# A minibinder against an acyl carrier protein

## The binder on its target

We begin with a helical minibinder of 92 residues, seated against an acyl carrier protein from Alphaproteobacteria. Every structure and binding effect here comes from computation, and none has been observed experimentally.

The target: MQTDVEMAVIEILAAQLLLTPSEIAPDARVDDLGLDSLGKVEAIFALEERFGITIPFNANEPDLPDFDFASVPGIVAGVARLIAERG

The starting binder: SPRVSFFELAEAFKKYRKGEISLDELVDVAVRFLQQRFGVVPEDDEEGLARLRALLAQLLAKAAAEDEDLDDDELFFMIFYTIKEIISLARQ

Computed backbone of the complex, before any changes:
Amino acid sequence: MQTDVEMAVIEILAAQLLLTPSEIAPDARVDDLGLDSLGKVEAIFALEERFGITIPFNANEPDLPDFDFASVPGIVAGVARLIAERG
Amino acid sequence: SPRVSFFELAEAFKKYRKGEISLDELVDVAVRFLQQRFGVVPEDDEEGLARLRALLAQLLAKAAAEDEDLDDDELFFMIFYTIKEIISLARQ
């Protein structure tokens, strides 16, 4: 489960950055990757589409307690939690 | 057939604001984006599709009528929040 989620998160981020998945460290921070607003929006929609979840992202309040979009591990943990809460 | 990306939807929105495409053309792109990515209304649900189109036309036209000099970041997030609202309403 978490390995599948981690792979999907990395693949989605890599697609937005025009990188291969191997070029994204598993502990990468989003700011260090250089993901722009378009890439962030597309990544969120891609994650929601892939997993059938609703990600509570707010660009004006990026520190929402329910989802940490600041790093790959944060995204992976948040997606995994939302999948589990869905049922 | 290729999936409509968020970039394609955002570009259609910019074209609509410039008068380069009609509201109906923008709504067509938005419907395809929502159908292909989220399946918000069954393709054979003619009445549900008509309601989705009307909602998209209302909310996208309202968003486009903002008379502000938005940068690309602000524009992308405005479209993003509009789409998230529509998905939420369609799933009630």

The target offers a hydrophobic patch, built from L38, V41, I44, F45 and F57 and bordered by the acidic E42, E48 and E49. The binder lays its fourth helix across this patch, presenting F76, F77, F80 and I83. Its first helix adds F6 and F7, and its second adds F33 and F38. Around the edge, binder R3, R37 and K84 form salt bridges with the glutamates.

Each variant mutates the binder and is compared with the baseline, the best design so far.

## The patch margins and the scaffold

With F76→Y, the modelled interface improves greatly. This fourth-helix phenylalanine rests against target S37 and L38, whereas tyrosine rests against L38 only. A more polar ring might suit the margin, but no new hydrogen bond appears, and the contacts do not explain the gain. Y76 joins the baseline.

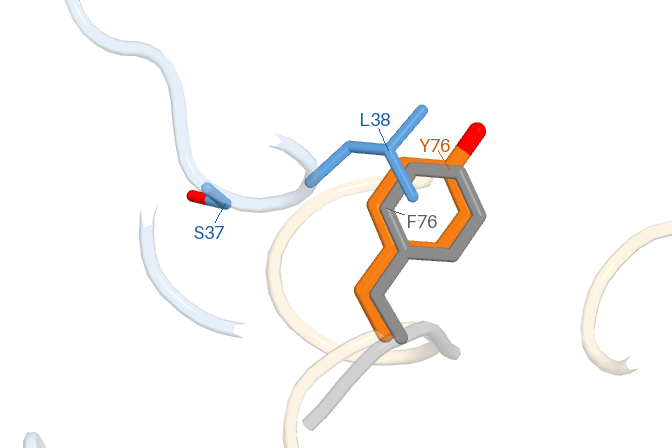
F76→Y beside target S37 and L38, with the old side chain in gray, the new one in orange and target residues in blue. In every panel, a dashed line is a polar contact in that particular model; a bond that most other predictions lack is treated as absent in the text.

Pair F38→Q with K84→M, and the predicted effect is strongly negative. Binder F38 normally covers target F45, E48 and E49, while K84 makes a salt bridge to target E48 and a hydrogen bond to the backbone of target I55. The variant cannot be placed reliably. Losing both a ring and a charge may be responsible, but this comparison cannot separate them. We keep neither.

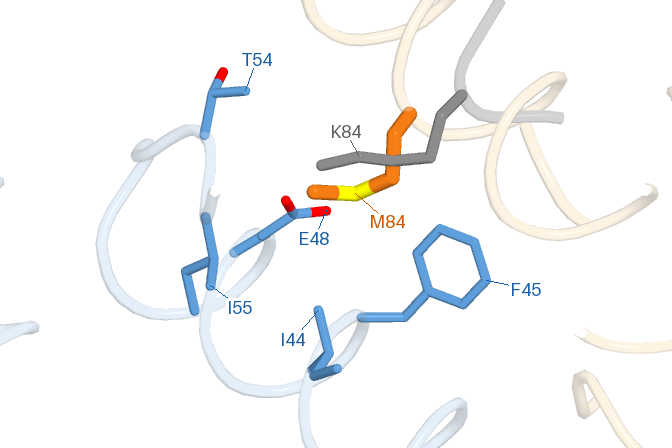
K84→M, overlaid on the baseline pose, with target I44, F45, E48, T54 and I55.

For L56→A, in the third helix, the predicted effect is positive. Neither leucine nor alanine makes lasting contact with the target, so any benefit is presumably indirect, perhaps through how the binder's helices settle together. We carry A56 forward.

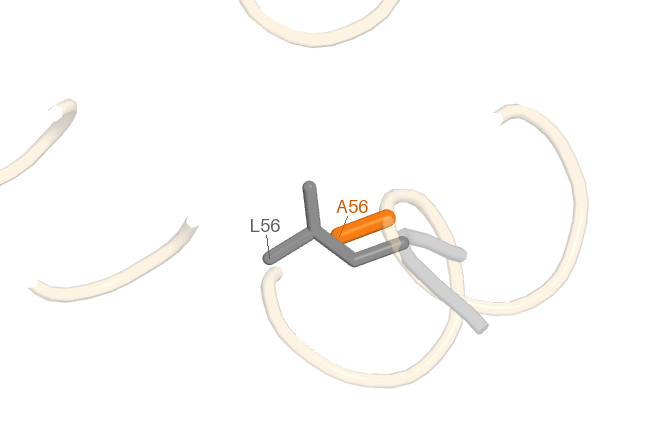
L56→A, with no target residue near enough to draw.

## The hydrophobic patch and neighbouring loop

F7→A leaves the modelled interface essentially unchanged. From the first helix, alanine still touches target L38, as phenylalanine does, suggesting that this contact needs little bulk. The baseline retains F7.

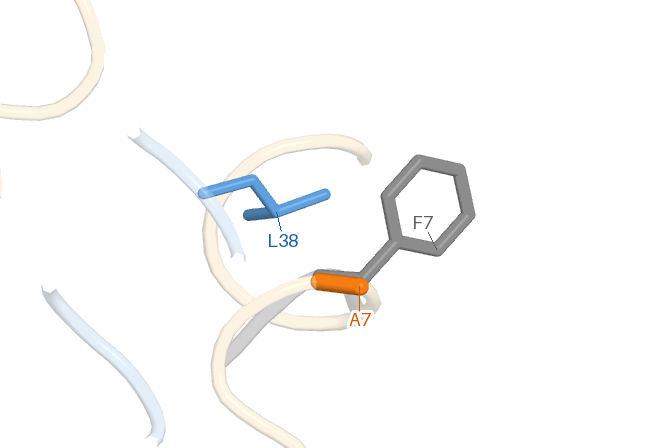
F7→A next to target L38.

The predicted effect of F80→M is about neutral. At the centre of the patch, methionine reaches the same target residues as phenylalanine: V41, I44, F45 and F57. A long, flexible hydrophobic chain can apparently stand in for the ring. F80 stays.

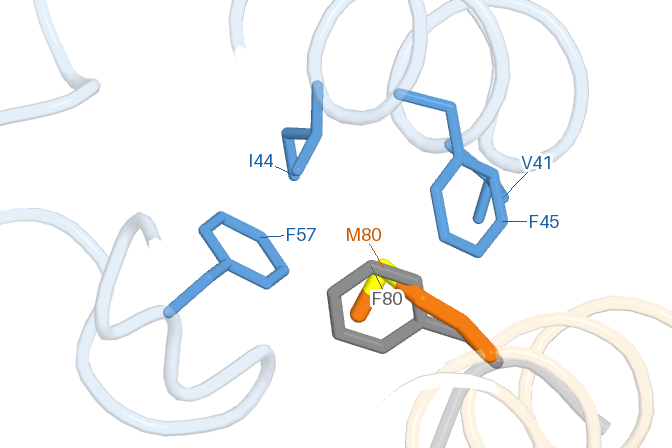
F80→M among target V41, I44, F45 and F57.

One helical turn away, we have F77→L, and the modelled interface deteriorates. Phenylalanine spans the target's helical S37 and V41 and its loop residues F57 and A59. Leucine reaches only A59, so hydrophobicity without the ring's breadth seems insufficient. We keep F77.

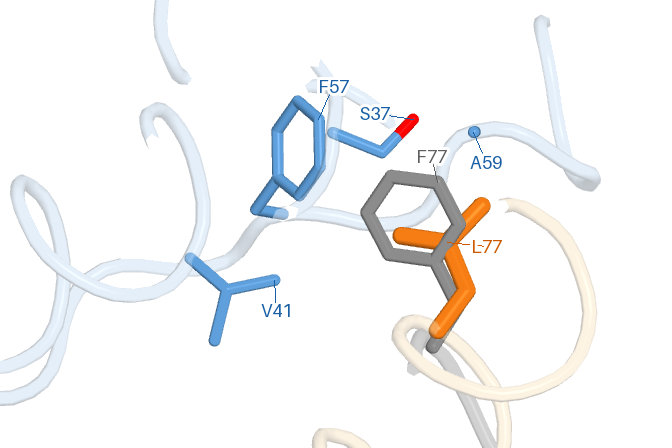
F77→L with target S37, V41, F57 and A59.

Y81→N has a negative predicted effect. From the fourth helix, tyrosine hydrogen-bonds to the backbone of target A59. Asparagine is polar too, but is probably too short, and it holds no consistent contact with the target. Y81 remains.

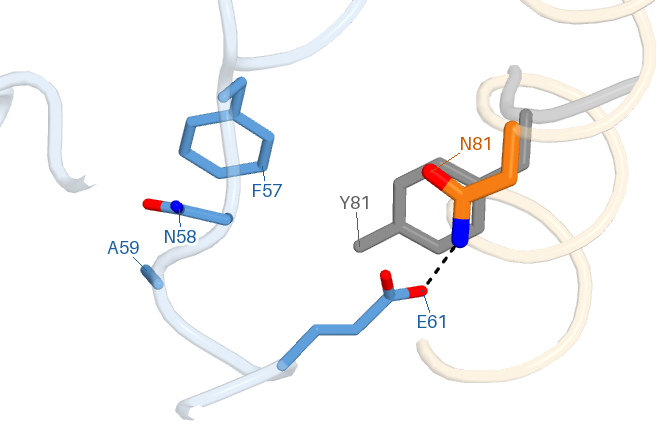
Y81→N near target F57, N58, A59 and E61.

## Along the target's helical face

When F33→S comes with R37→E, both in the second helix, the modelled interface deteriorates sharply. In the baseline, binder F33 leans on target F45, and binder R37 pairs with target E42 while lying against E49. The variant has no dependable pose. It plausibly suffers from lost packing and from an acid facing other acids, though we cannot apportion the damage. Both mutations are dropped.

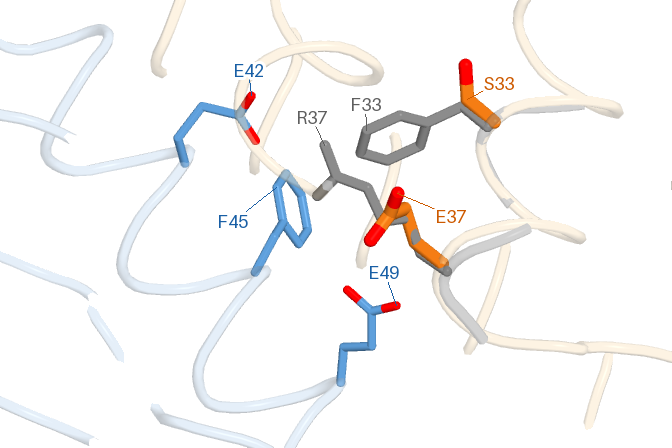
F33→S and R37→E, overlaid on the baseline pose, with target E42, F45 and E49.

With Y76→I, the modelled interface holds about steady. Isoleucine keeps tyrosine's contact with target L38 and adds S37 and V41, so touching more residues brings no automatic gain. The hydroxyl is evidently dispensable, and why the starting phenylalanine lags remains unexplained. Y76 stays.

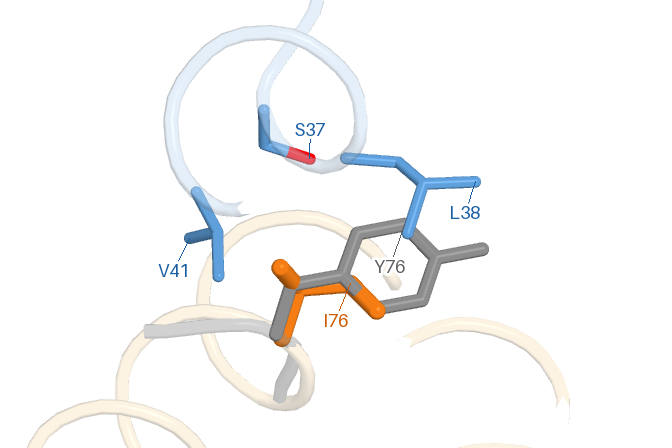
Y76→I beside target S37, L38 and V41.

Further along the fourth helix, K84→Y has a strongly negative predicted effect. Lysine engages both the carboxylate of target E48 and the backbone of target I55. With tyrosine, no reliable binding arrangement emerges. A rigid, uncharged ring probably fits poorly where a slender, positive chain links those groups. We retain K84.

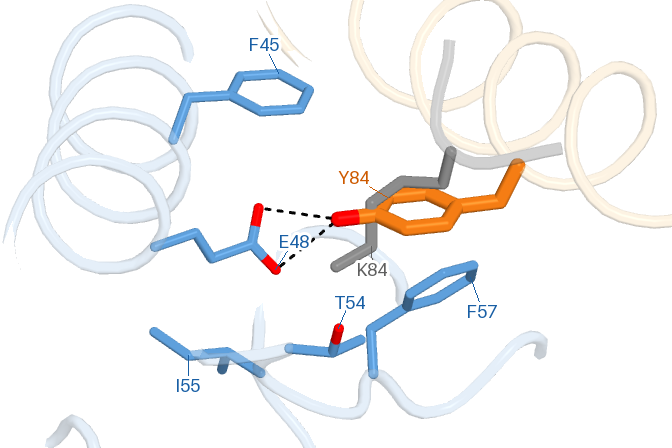
K84→Y with target F45, E48, T54, I55 and F57.

## The acidic rim and the loop backbone

Combine F7→Q with F38→Y, and the modelled interface deteriorates. Binder Q7 still touches target L38 and gains a backbone hydrogen bond to target E42. Binder Y38 stays against target F45 and E48 and hydrogen-bonds to E48, but loses E49. The new bonds may not repay the cost of taking polar groups out of water. Neither mutation is tested alone, and neither is kept.

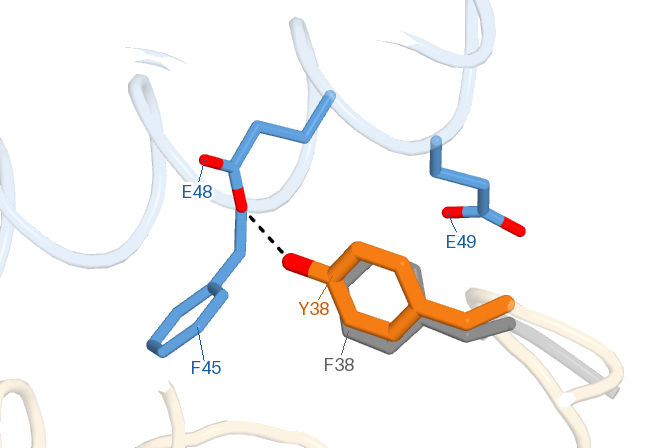
F38→Y against target F45, E48 and E49.

Now take K84→M by itself: the predicted effect is negative. Methionine lies against target F45 and E48, but gives up the salt bridge to E48 and the hydrogen bond to target I55. That points to lysine's charged tip as the valuable part, and K84 stays. The loss is milder than with F38→Q alongside, suggesting that F38→Q adds harm, although the baselines differ at binder position 56.

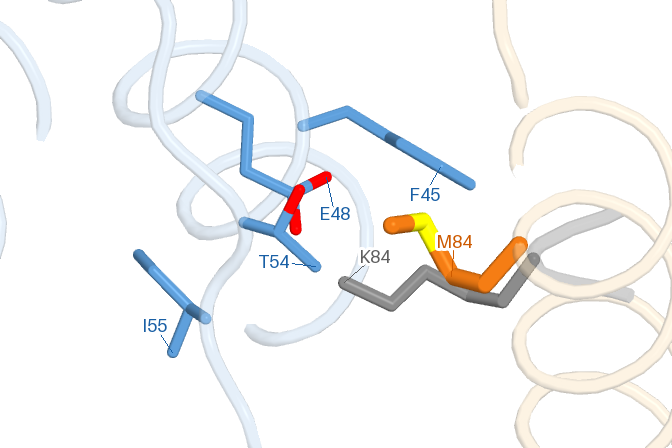
K84→M with target F45, E48, T54 and I55.

Under Y81→W, the modelled interface deteriorates. Tryptophan settles against target F57 and N58 but lacks the hydrogen bond to the backbone of A59. Taken with the asparagine result, this suggests that the loop favors a hydroxyl held at tyrosine's reach. We keep Y81.

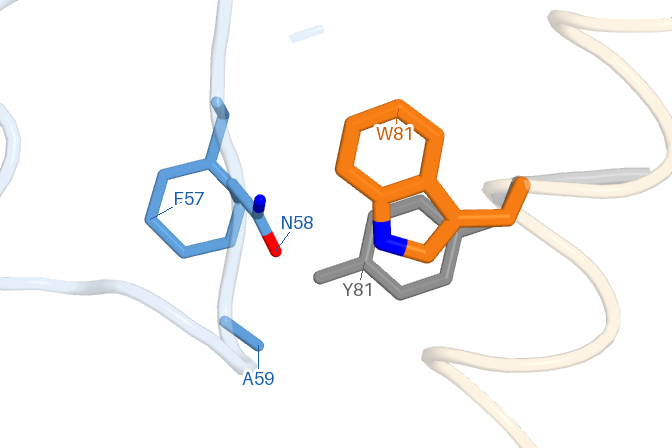
Y81→W beside target F57, N58 and A59.

## The binder's second and fourth helices

L34→V and Q36→E together have a positive predicted effect. Both lie in the second helix. Position 34 has no persistent target contact with either side chain, and position 36 only grazes target E49 before and after. These contacts do not explain the gain, and we cannot credit either mutation separately. Both enter the baseline.

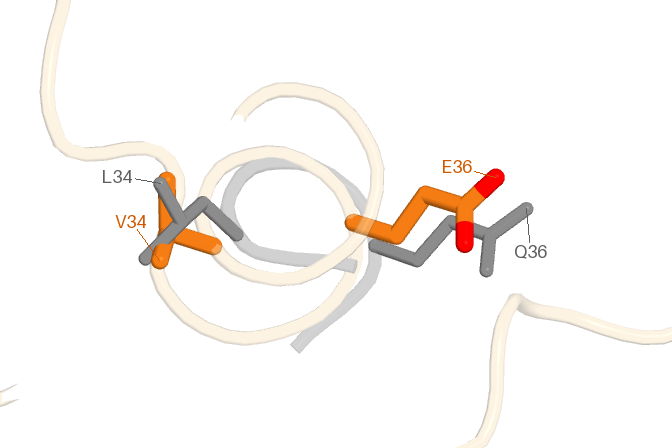
L34→V and Q36→E, with no target residue near enough to draw.

For F38→R with Y81→L, the predicted effect is negative. Arginine forms a salt bridge to target E48 but surrenders the ring's packing across F45, E48 and E49. Leucine merely brushes target F57, and the hydrogen bond to target A59 disappears. The new charge pair apparently cannot offset the combined losses, so the baseline stands.

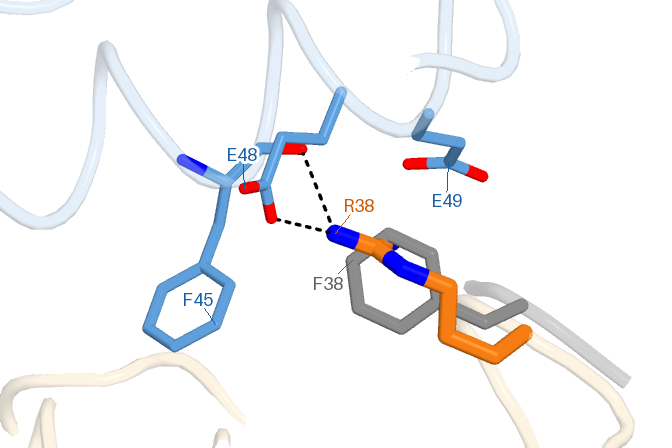
F38→R with target F45, E48 and E49.

Put D73→L together with F80→V, and the modelled interface deteriorates severely. In the baseline's fourth helix, D73 hydrogen-bonds to target S37, while F80 sits among target V41, I44, F45 and F57. The variant's placement is too uncertain to read contacts from. Leucine's side chain cannot make that bond, and valine probably lacks the reach shared by phenylalanine and methionine. Either could matter, and we keep neither.

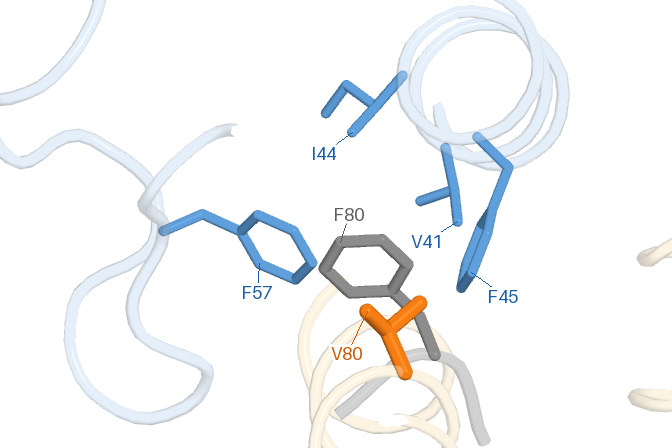
F80→V among target V41, I44, F45 and F57.

## The whole interface

The best design overall carries L34→V, Q36→E, L56→A and F76→Y. Its modelled interface improves greatly on the start, and its pose is predicted with confidence.

Its sequence: SPRVSFFELAEAFKKYRKGEISLDELVDVAVRFVQERFGVVPEDDEEGLARLRALAAQLLAKAAAEDEDLDDDELYFMIFYTIKEIISLARQ

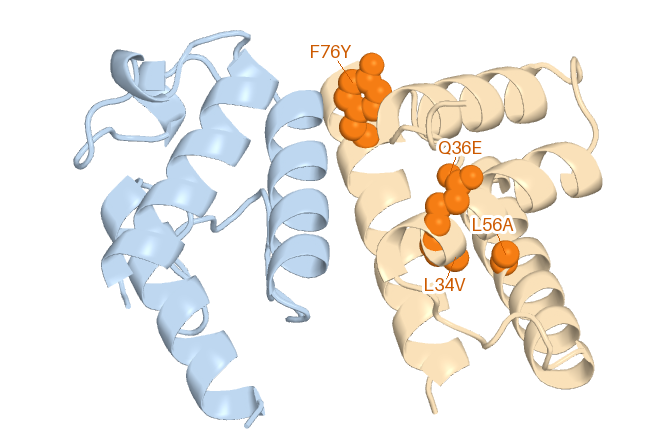
The final complex, with the target in pale blue, the binder in pale orange and side chains that differ from the start as orange spheres.

So what does this target want? The predictions favor broad hydrophobic cover of its patch. On the binder, that means an aromatic ring at 77 to span helix and loop, and a large nonpolar residue, phenylalanine or methionine, at 80. Binder F6, F33, F38 and I83 complete the cover around target F45, though no variant isolates their contributions. Position 76 favors tyrosine or isoleucine over phenylalanine, and position 7 tolerates alanine.

Around the patch, the predictions favor well-placed polar groups: lysine at binder position 84 for target E48 and the I55 backbone, and tyrosine at 81 for the target's A59 backbone. Binder R3, R37 and D73 pair with target E49, E42 and S37 respectively, with less direct evidence of their importance.

The changes to avoid are those that shorten the central hydrophobic side chains, remove positive charge paired with the acidic rim, or trade a hydrogen bond to the target's loop for packing alone.